# Fitting a minibinder to a greasy patch among acidic residues

A site that mixes exposed hydrophobic side chains with acidic ones poses a chemical problem: a binder has to cover the greasy surface without stranding charged groups away from water. The target here, a DUF2528 family protein from Pseudomonadota, presents such a site across its helices and loops.

Target sequence: MKKRYKLDSGMDTSITLEIDTGKIPEDLAREINAFWIEGDYILDLSDGDAFQAVARRAAGPLLGYLLDGYHERGAVETLAGDEGWPDAANGGITIIDHEIPLLGSGDFEVTEIAA

Starting minibinder, 64 residues: MTLAEQVAVALMEQGTLNEAKASAQQLIDAGALAPEDAEELTRLLDRQEEKYDEAEERGWKVRR

Backbone model:
């Protein structure tokens, strides 16, 4: 069974993740989320949905890899090798779509400040 | 989240568990935290270390 979550941050940042619950069953999802200090807080924000909690945990790192220039599959493969992530994340989590902010030279507001 | 939880999360985002524990001790020694927050911060990082021990037993990658 596959579950799909769209995660939004602000107006210009989003990522859509699909979780294969055959590769990441619920008990593994609970372990992934509970590994970190804020796990209970994230699970509460997720209304007890361990798969949503995993999606919340994955979104930031994956967006970071994408911003660094990784392709979507490469970002997930890298996540699956990170601390706190099982190998099953590779293939168990799939990036369906994403939007990251533009960071070009023209995208910044500039203010000179005293030295 | 509590102040101690926010500090613990921030420290763990910046480095390894051992680095986070050292930074937490520096904050505590400097008097930067109320005693209640310092006690909770210490407990949270000690609990994180226990989670690291459990994760290594399962074959998960961890860095201390």
């Amino acid at each position: 069974m596959k579950k799909r979550y769209k995660l939004d941050s602000g107006m210009d940042t989003s990522i859509t993740l699909e979780i294969d619950t055959g590769k990441i069953p619920e008990d593994l999802a609970r372990e992934i989320n509970a590994f970190w200090i804020e796990g209970d807080y994230i699970l509460d924000l997720s209304d007890g949905d361990a798969f949503q909690a995993v999606a919340r945990r994955a979104a930031g790192p994956l967006l970071g890899y994408l911003l660094d220039g990784y392709h979507e599959r490469g970002a997930v493969e890298t996540l699956a090798g990170d601390e706190g992530w099982p190998d099953a994340a590779n293939g168990g989590i799939t990036i369906i779509d994403h939007e990251i902010p533009l960071l070009g030279s023209g995208d910044f507001e500039v203010t000179e400040i005293a030295a | 989240m509590t102040l101690a939880e926010q500090v613990a999360v921030a420290l763990m985002e910046q480095g390894t568990l051992n680095e986070a524990k050292a930074s937490a001790q520096q904050l505590i020694d400097a008097g930067a935290l109320a005693p209640e927050d310092a006690e909770e911060l210490t407990r949270l990082l000690d609990r994180q270390e226990e989670k690291y021990d459990e994760a290594e037993e399962r074959g998960w990658k961890v860095r201390r």

All structures and binding effects described here come from computation, not measurement.

At the start, the binder's third helix lies against target Phe35, its first helix meets target Ile37 and Glu38, and its tail reaches the target loop around Glu83. Each trial makes one replacement in the parent sequence, meaning the best design so far.

## 1. K51I

Q: Is K51I worth making?

A: Probably not; binding is predicted to fall. Binder Lys51, in the third helix, rests against target Phe35 and hydrogen-bonds to the backbone of target Ala34. An isoleucine side chain cannot make that bond, but the variant has no reliable placement, so the cause is uncertain.

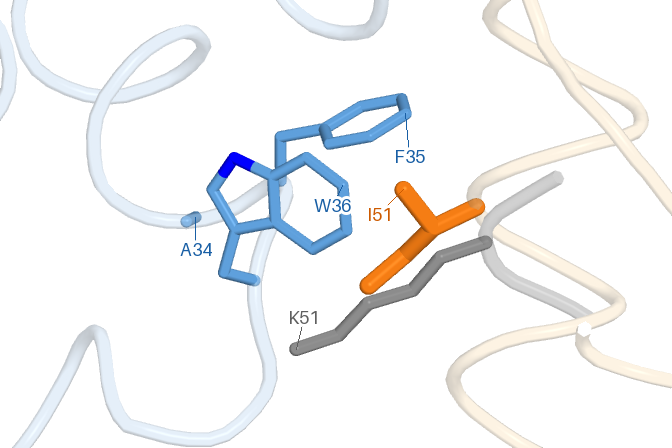
K51I near target Ala34, Phe35 and Trp36, with the old side chain gray, the new one orange and target residues blue. Each close-up shows one of several predicted models, with close polar atoms joined by dashes; the discussion ignores those that don't recur across predictions.

## 2. K61P

Q: Is K61P predicted to improve on the parent sequence?

A: Yes, and it is carried forward. Lys61, in the binder's tail, only grazes target Gly81, Glu83 and Gly84. Proline settles against target Gly81 and Asp82, and its backbone hydrogen-bonds to that of Gly84. Its ring may hold the tail in a shape that matches this loop.

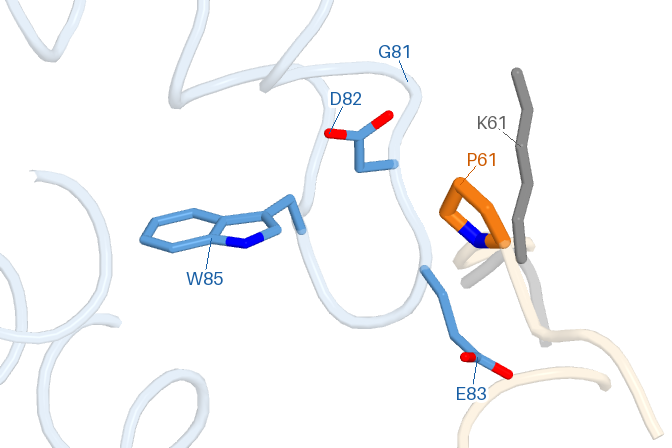
K61P beside target Gly81, Asp82, Glu83 and Trp85.

## 3. Q48K

Q: Q48K: keep or toss?

A: Keep; predicted binding improves greatly, and Lys48 joins the parent sequence. In the binder's third helix, Gln48 hydrogen-bonds to the backbone of target Phe35 and Ile37 and touches Ile37. Lysine retains the bond to Phe35 and lies against both residues, while binder Lys51 gains packing with target Ala34. A long hydrocarbon stem with a positive tip plausibly suits a greasy patch in acidic surroundings.

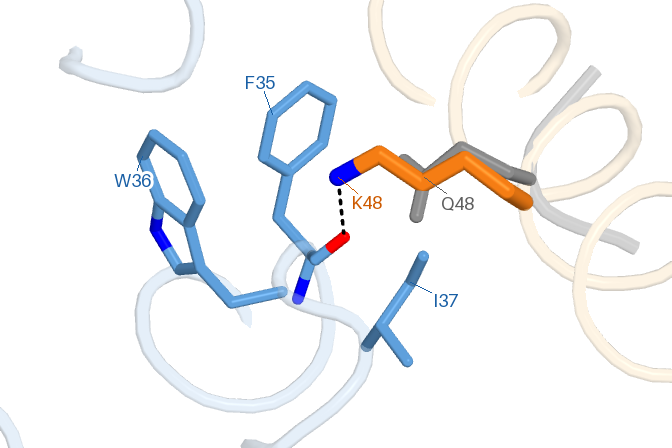
Q48K beside target Phe35, Trp36 and Ile37.

## 4. P61I

Q: Is P61I likely to make the binder stickier?

A: No, it is predicted to be far less sticky. Binder Pro61 fits against target Gly81 and Asp82 and bonds to Gly84, whereas the isoleucine variant cannot be placed with confidence. This suggests that hydrophobic bulk is no substitute for proline's backbone constraint.

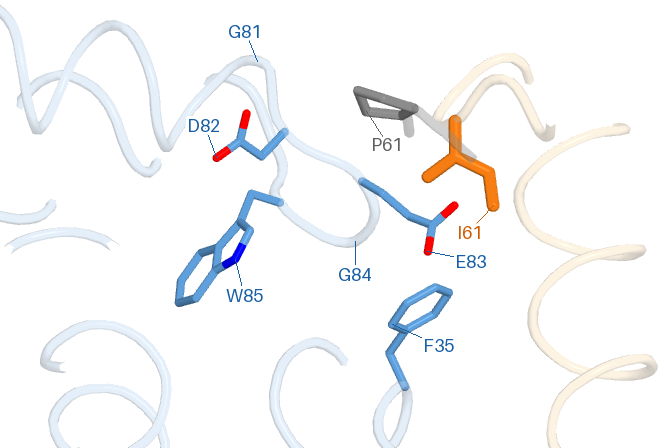
P61I laid onto the earlier design's pose, near target Phe35 and Gly81 through Trp85.

## 5. R47E

Q: Would R47E be worthwhile?

A: Probably not; weaker binding is expected. Arg47, in the binder's third helix, forms a salt bridge with target Asp40. Glutamate finds no lasting contact, presumably because its negative charge repels the former partner.

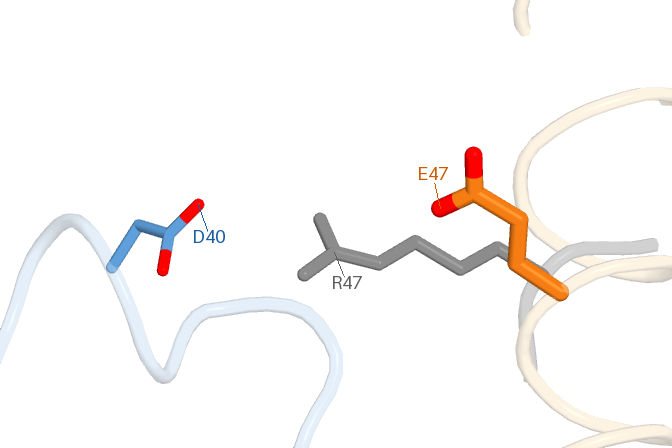
R47E with target Asp40.

## 6. R58K

Q: Does R58K come out ahead of the parent sequence?

A: Yes, it is a predicted improvement and is retained. Arg58, in the binder's third helix, lies against target Glu31 and forms a salt bridge with it. Lysine keeps the bridge without the packing. The charge pairing survives, but the contacts do not explain the gain.

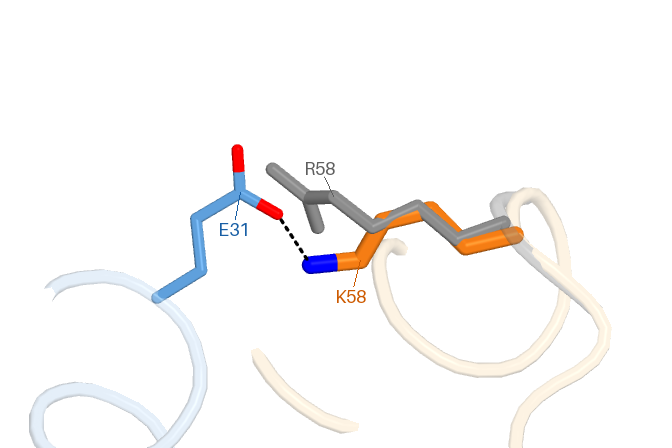
R58K with target Glu31.

## 7. E5M

Q: Should E5M stay or go?

A: Go; computed binding worsens sharply. Glu5, in the binder's first helix, only brushes target Ile37, and the methionine variant has no dependable bound arrangement. So faint a contact does not account for so large a loss.

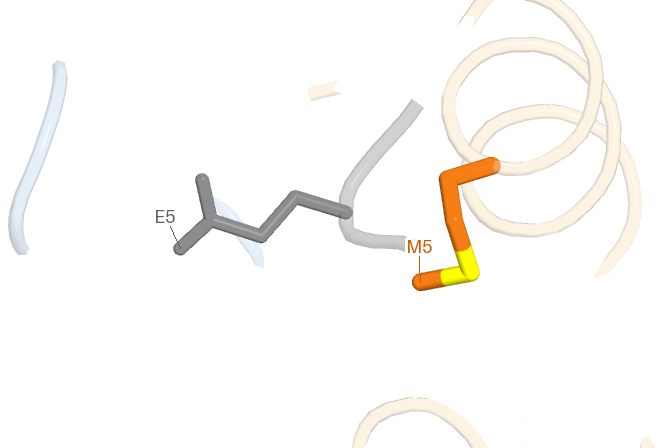
E5M laid onto the earlier design's pose, with no target residue close enough to draw.

## 8. W60F

Q: Is W60F likely to tighten the binder's grip?

A: No, a much looser grip is predicted. Trp60, in the binder's tail, spans the target's helical Leu28, Glu31 and Ile32 and its loop residues Gly84 and Pro86. Phenylalanine loses Glu31 and Ile32. Nearby, binder Lys58 gains packing with target Glu31, and binder Pro61 trades target Gly81 for Glu83. The smaller ring apparently cannot fill the space between helix and loop.

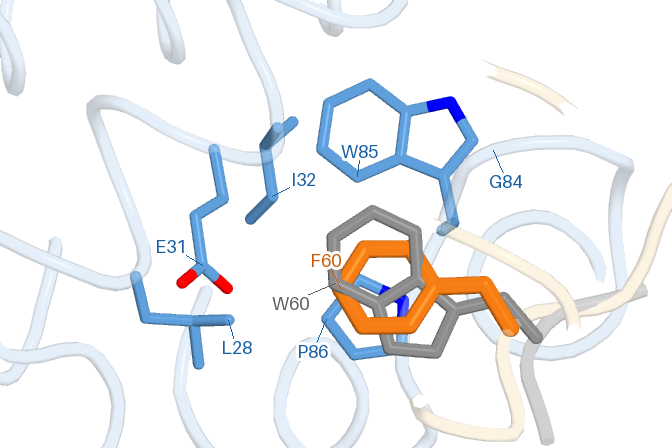
W60F among target Leu28, Glu31, Ile32, Gly84, Trp85 and Pro86.

## 9. Y52V

Q: Is there a case for Y52V?

A: Probably, yes. A gain in binding is predicted, and Val52 enters the parent sequence. Tyr52, in the binder's third helix, contacts target Phe35 and Glu83 and hydrogen-bonds to the latter. Valine keeps only Phe35. Binder Arg63 now rests against Glu83, while binder Val62 loses its packing with both target residues. The tyrosine's hydrogen bond seems dispensable, perhaps because Glu83 is served just as well by water.

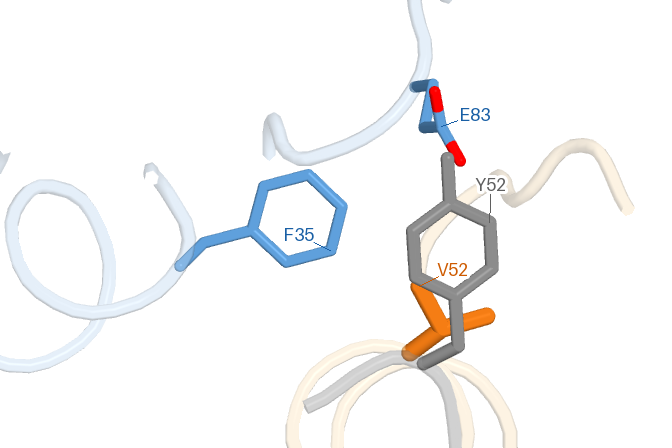
Y52V with target Phe35 and Glu83.

## 10. A8N

Q: Would A8N be an advance on the parent sequence?

A: No, it is predicted to be a large step backward. Ala8, in the binder's first helix, sits against target Ile37, which asparagine hardly contacts. Binder Lys48 also loses Ile37, and binder Arg47 loses its bridge to target Asp40. A larger, polar amide probably fits this hydrophobic spot poorly.

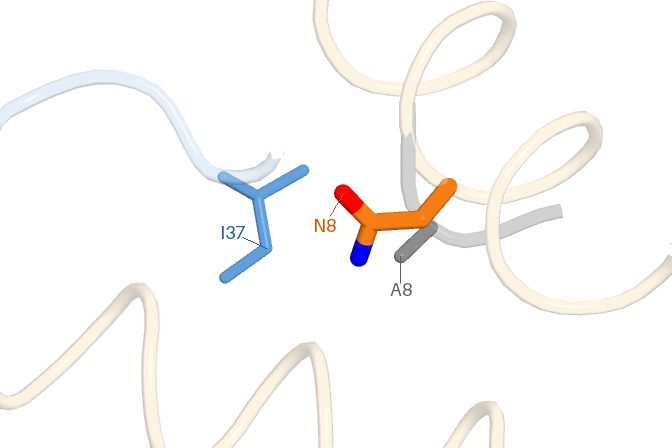
A8N with target Ile37.

## 11. K48R

Q: K48R: keep or toss, as far as binding goes?

A: Toss; modelled binding worsens. Arginine at binder position 48 still lies against target Phe35 and Ile37 and adds a salt bridge to target Glu83, but it loses the hydrogen bond to the Phe35 backbone. The new charge pair apparently does not make up for lysine's fit.

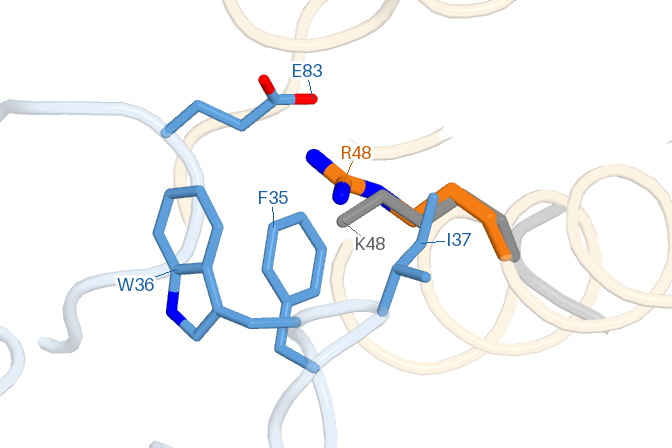
K48R with target Phe35, Trp36, Ile37 and Glu83.

## 12. A55S

Q: Should we expect A55S to make the binder stickier?

A: No, the prediction is far less sticky. Ala55, in the binder's third helix, sets its methyl group against target Phe35. The serine variant has no trustworthy placement. Burying a hydroxyl against the ring without a good hydrogen-bond partner could be the problem.

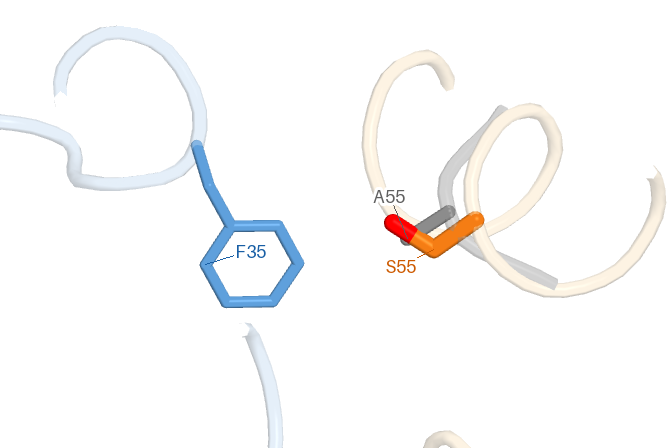
A55S laid onto the earlier design's pose, beside target Phe35.

## 13. A55L

Q: What about A55L: is it worth it?

A: Probably not; binding is predicted to fall steeply. Like alanine, leucine contacts target Phe35. Binder Lys51 gains a hydrogen bond to the backbone of target Ala34, but binder Arg47 loses its bridge to target Asp40. The extra bulk may change how the helix seats.

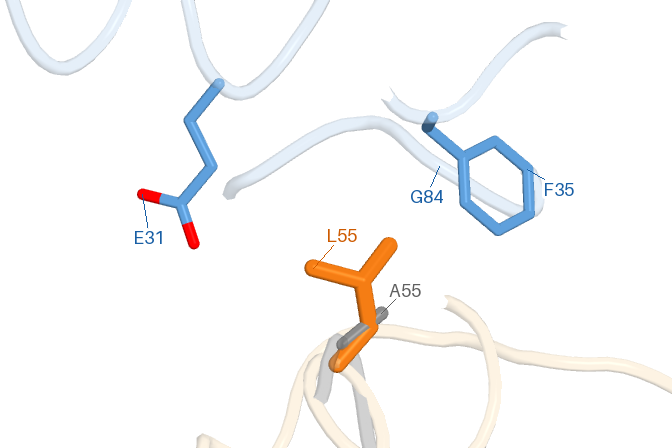
A55L with target Glu31, Phe35 and Gly84.

## 14. A55G

Q: Is A55G predicted to outdo the parent sequence?

A: No, it is computed to be far worse. Glycine makes no stable contact with the target, the binder shifts, and its Lys48 loses packing with target Phe35. Together with serine and leucine, this suggests that binder position 55 needs a side chain both small and nonpolar.

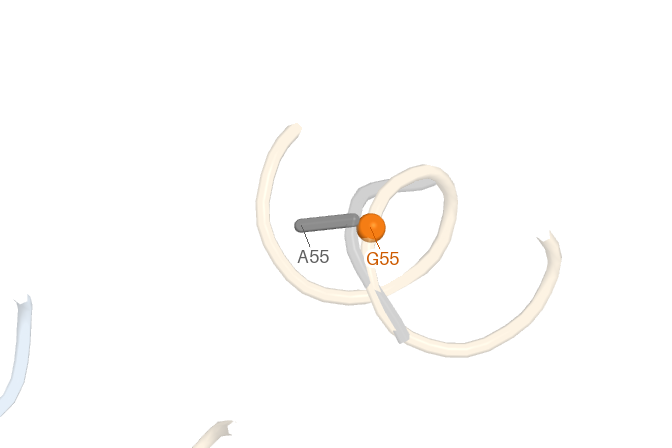
A55G with the old binder laid onto the new pose and no target residue close enough to draw.

## 15. V62N

Q: Do we keep V62N or discard it?

A: Discard it; predicted binding drops a long way. Val62, in the binder's tail, now only skims target Glu83. Asparagine lightly touches target Phe35 and Glu83, and binder Met1 gains contact with target Glu38. These small changes leave the loss unexplained.

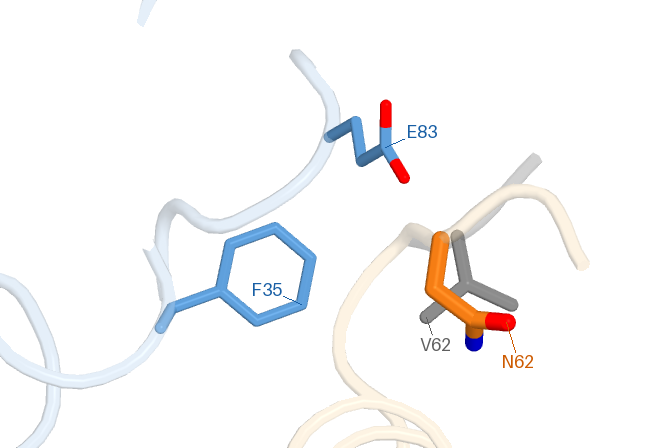
V62N with target Phe35 and Glu83.

## 16. P61I

Q: With R58K+Y52V now in the parent sequence, is P61I likely to strengthen binding?

A: No, much weaker binding is again predicted. Isoleucine only grazes target Gly81 and Asp82 and lacks proline's backbone bond to target Gly84. Binder Arg63 also loses packing with target Glu83, which fits the idea that proline organizes the tail.

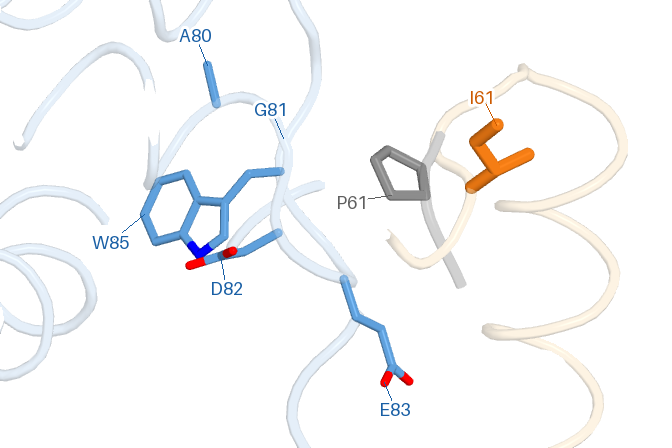
P61I with target Ala80, Gly81, Asp82, Glu83 and Trp85.

## 17. K51L

Q: Does K51L pay off?

A: Probably not; a large fall in binding is predicted. Binder Lys51 lies across target Ala34 and Phe35. Leucine keeps only Phe35, and the bridge from binder Arg47 to target Asp40 disappears. Since isoleucine also fares poorly here, lysine's reach, flexibility or charge may matter more than added hydrophobicity.

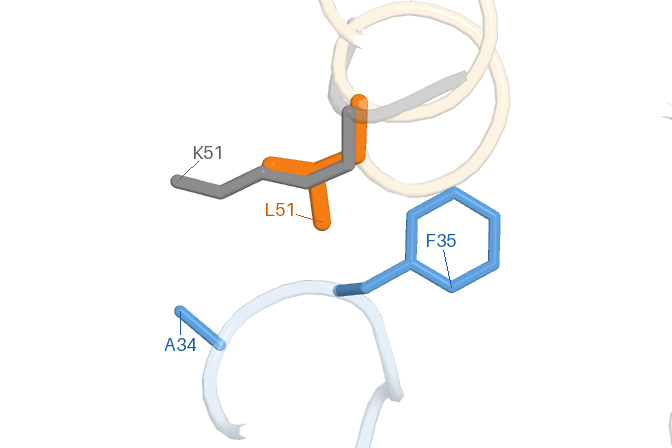
K51L with target Ala34 and Phe35.

## 18. K48G

Q: Is K48G an improvement on the parent sequence?

A: No, it is a major predicted setback. Glycine gives up lysine's packing with target Phe35 and Ile37 and its bond to the Phe35 backbone. Binder Arg47 loses its bridge to target Asp40, while binder Lys51 swaps packing with target Ala34 for a hydrogen bond to its backbone. Lys48 appears to anchor this stretch of helix.

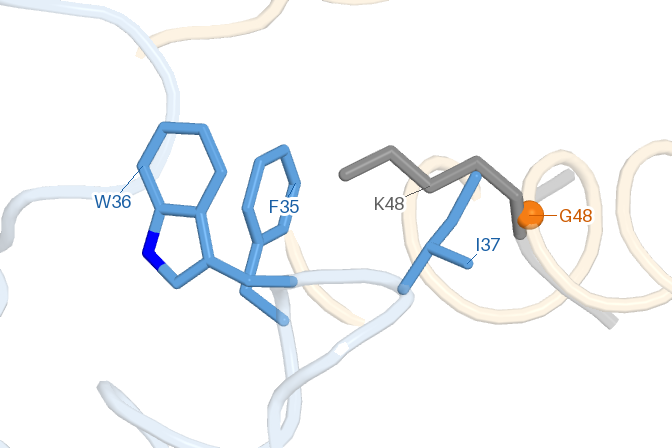
K48G with target Phe35, Trp36 and Ile37.

## 19. R63E

Q: R63E: keep or toss?

A: Either; predicted binding is about the same, so the parent sequence stays as it is. In the binder's tail, both residues rest against target Glu83 and hold a backbone hydrogen bond with it. Glutamate brings a like charge close by, perhaps tolerated because that bond does not depend on the binder's side chain.

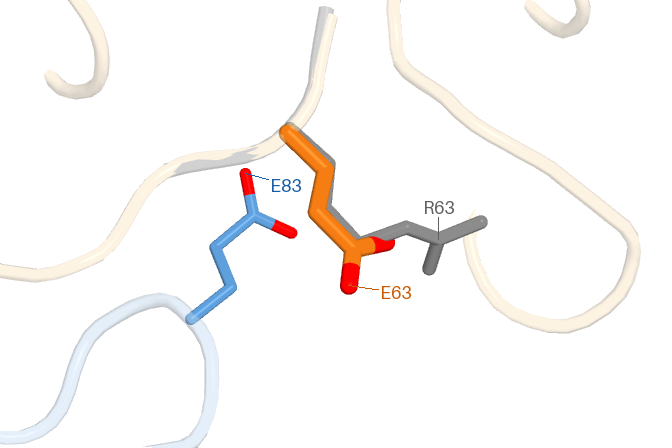
R63E with target Glu83.

## The resulting design

The best design is Q48K+Y52V+R58K+K61P. It is predicted to bind far better than the start, and its interface is modelled with confidence.

Final sequence: MTLAEQVAVALMEQGTLNEAKASAQQLIDAGALAPEDAEELTRLLDRKEEKVDEAEEKGWPVRR

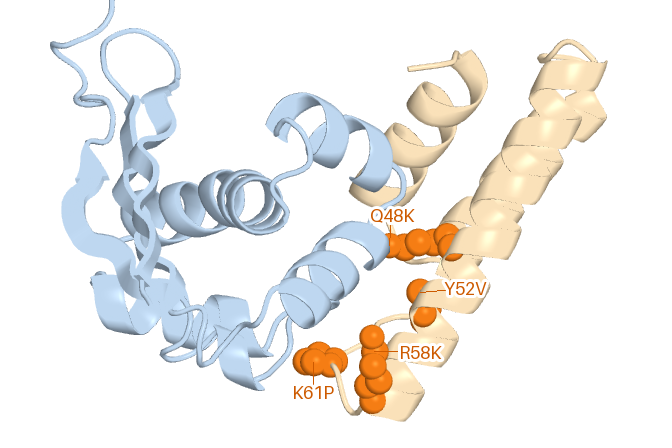
The final complex, with the target pale blue, the binder pale orange and the side chains changed by Q48K+Y52V+R58K+K61P as orange spheres.

## What this target wants

The predictions favor a binder helix fitted closely around target Phe35, with lysines at binder positions 48 and 51, valine over tyrosine at 52, and alanine at 55. On either side, they favor positive partners for the target's acids: binder Arg47 for Asp40, and binder Lys58 for Glu31.

In the binder's first helix, small, nonpolar Ala8 is favored against target Ile37. Binder Val9 and Met1 also touch the target, though no trial varies them. In the tail, the predictions favor the broad ring of Trp60 between the target's helix and loop, and rigid Pro61 against that loop. Binder position 63 tolerates either charge.

The predictions argue against leucine or isoleucine at binder position 51, arginine or glycine at 48, an acid at 47, a smaller ring at 60, isoleucine at 61, added polarity at 8 or 55, and a change of size at 55. They also favor keeping binder Glu5 and Val62, a reminder that a residue with little target contact is not necessarily free to change.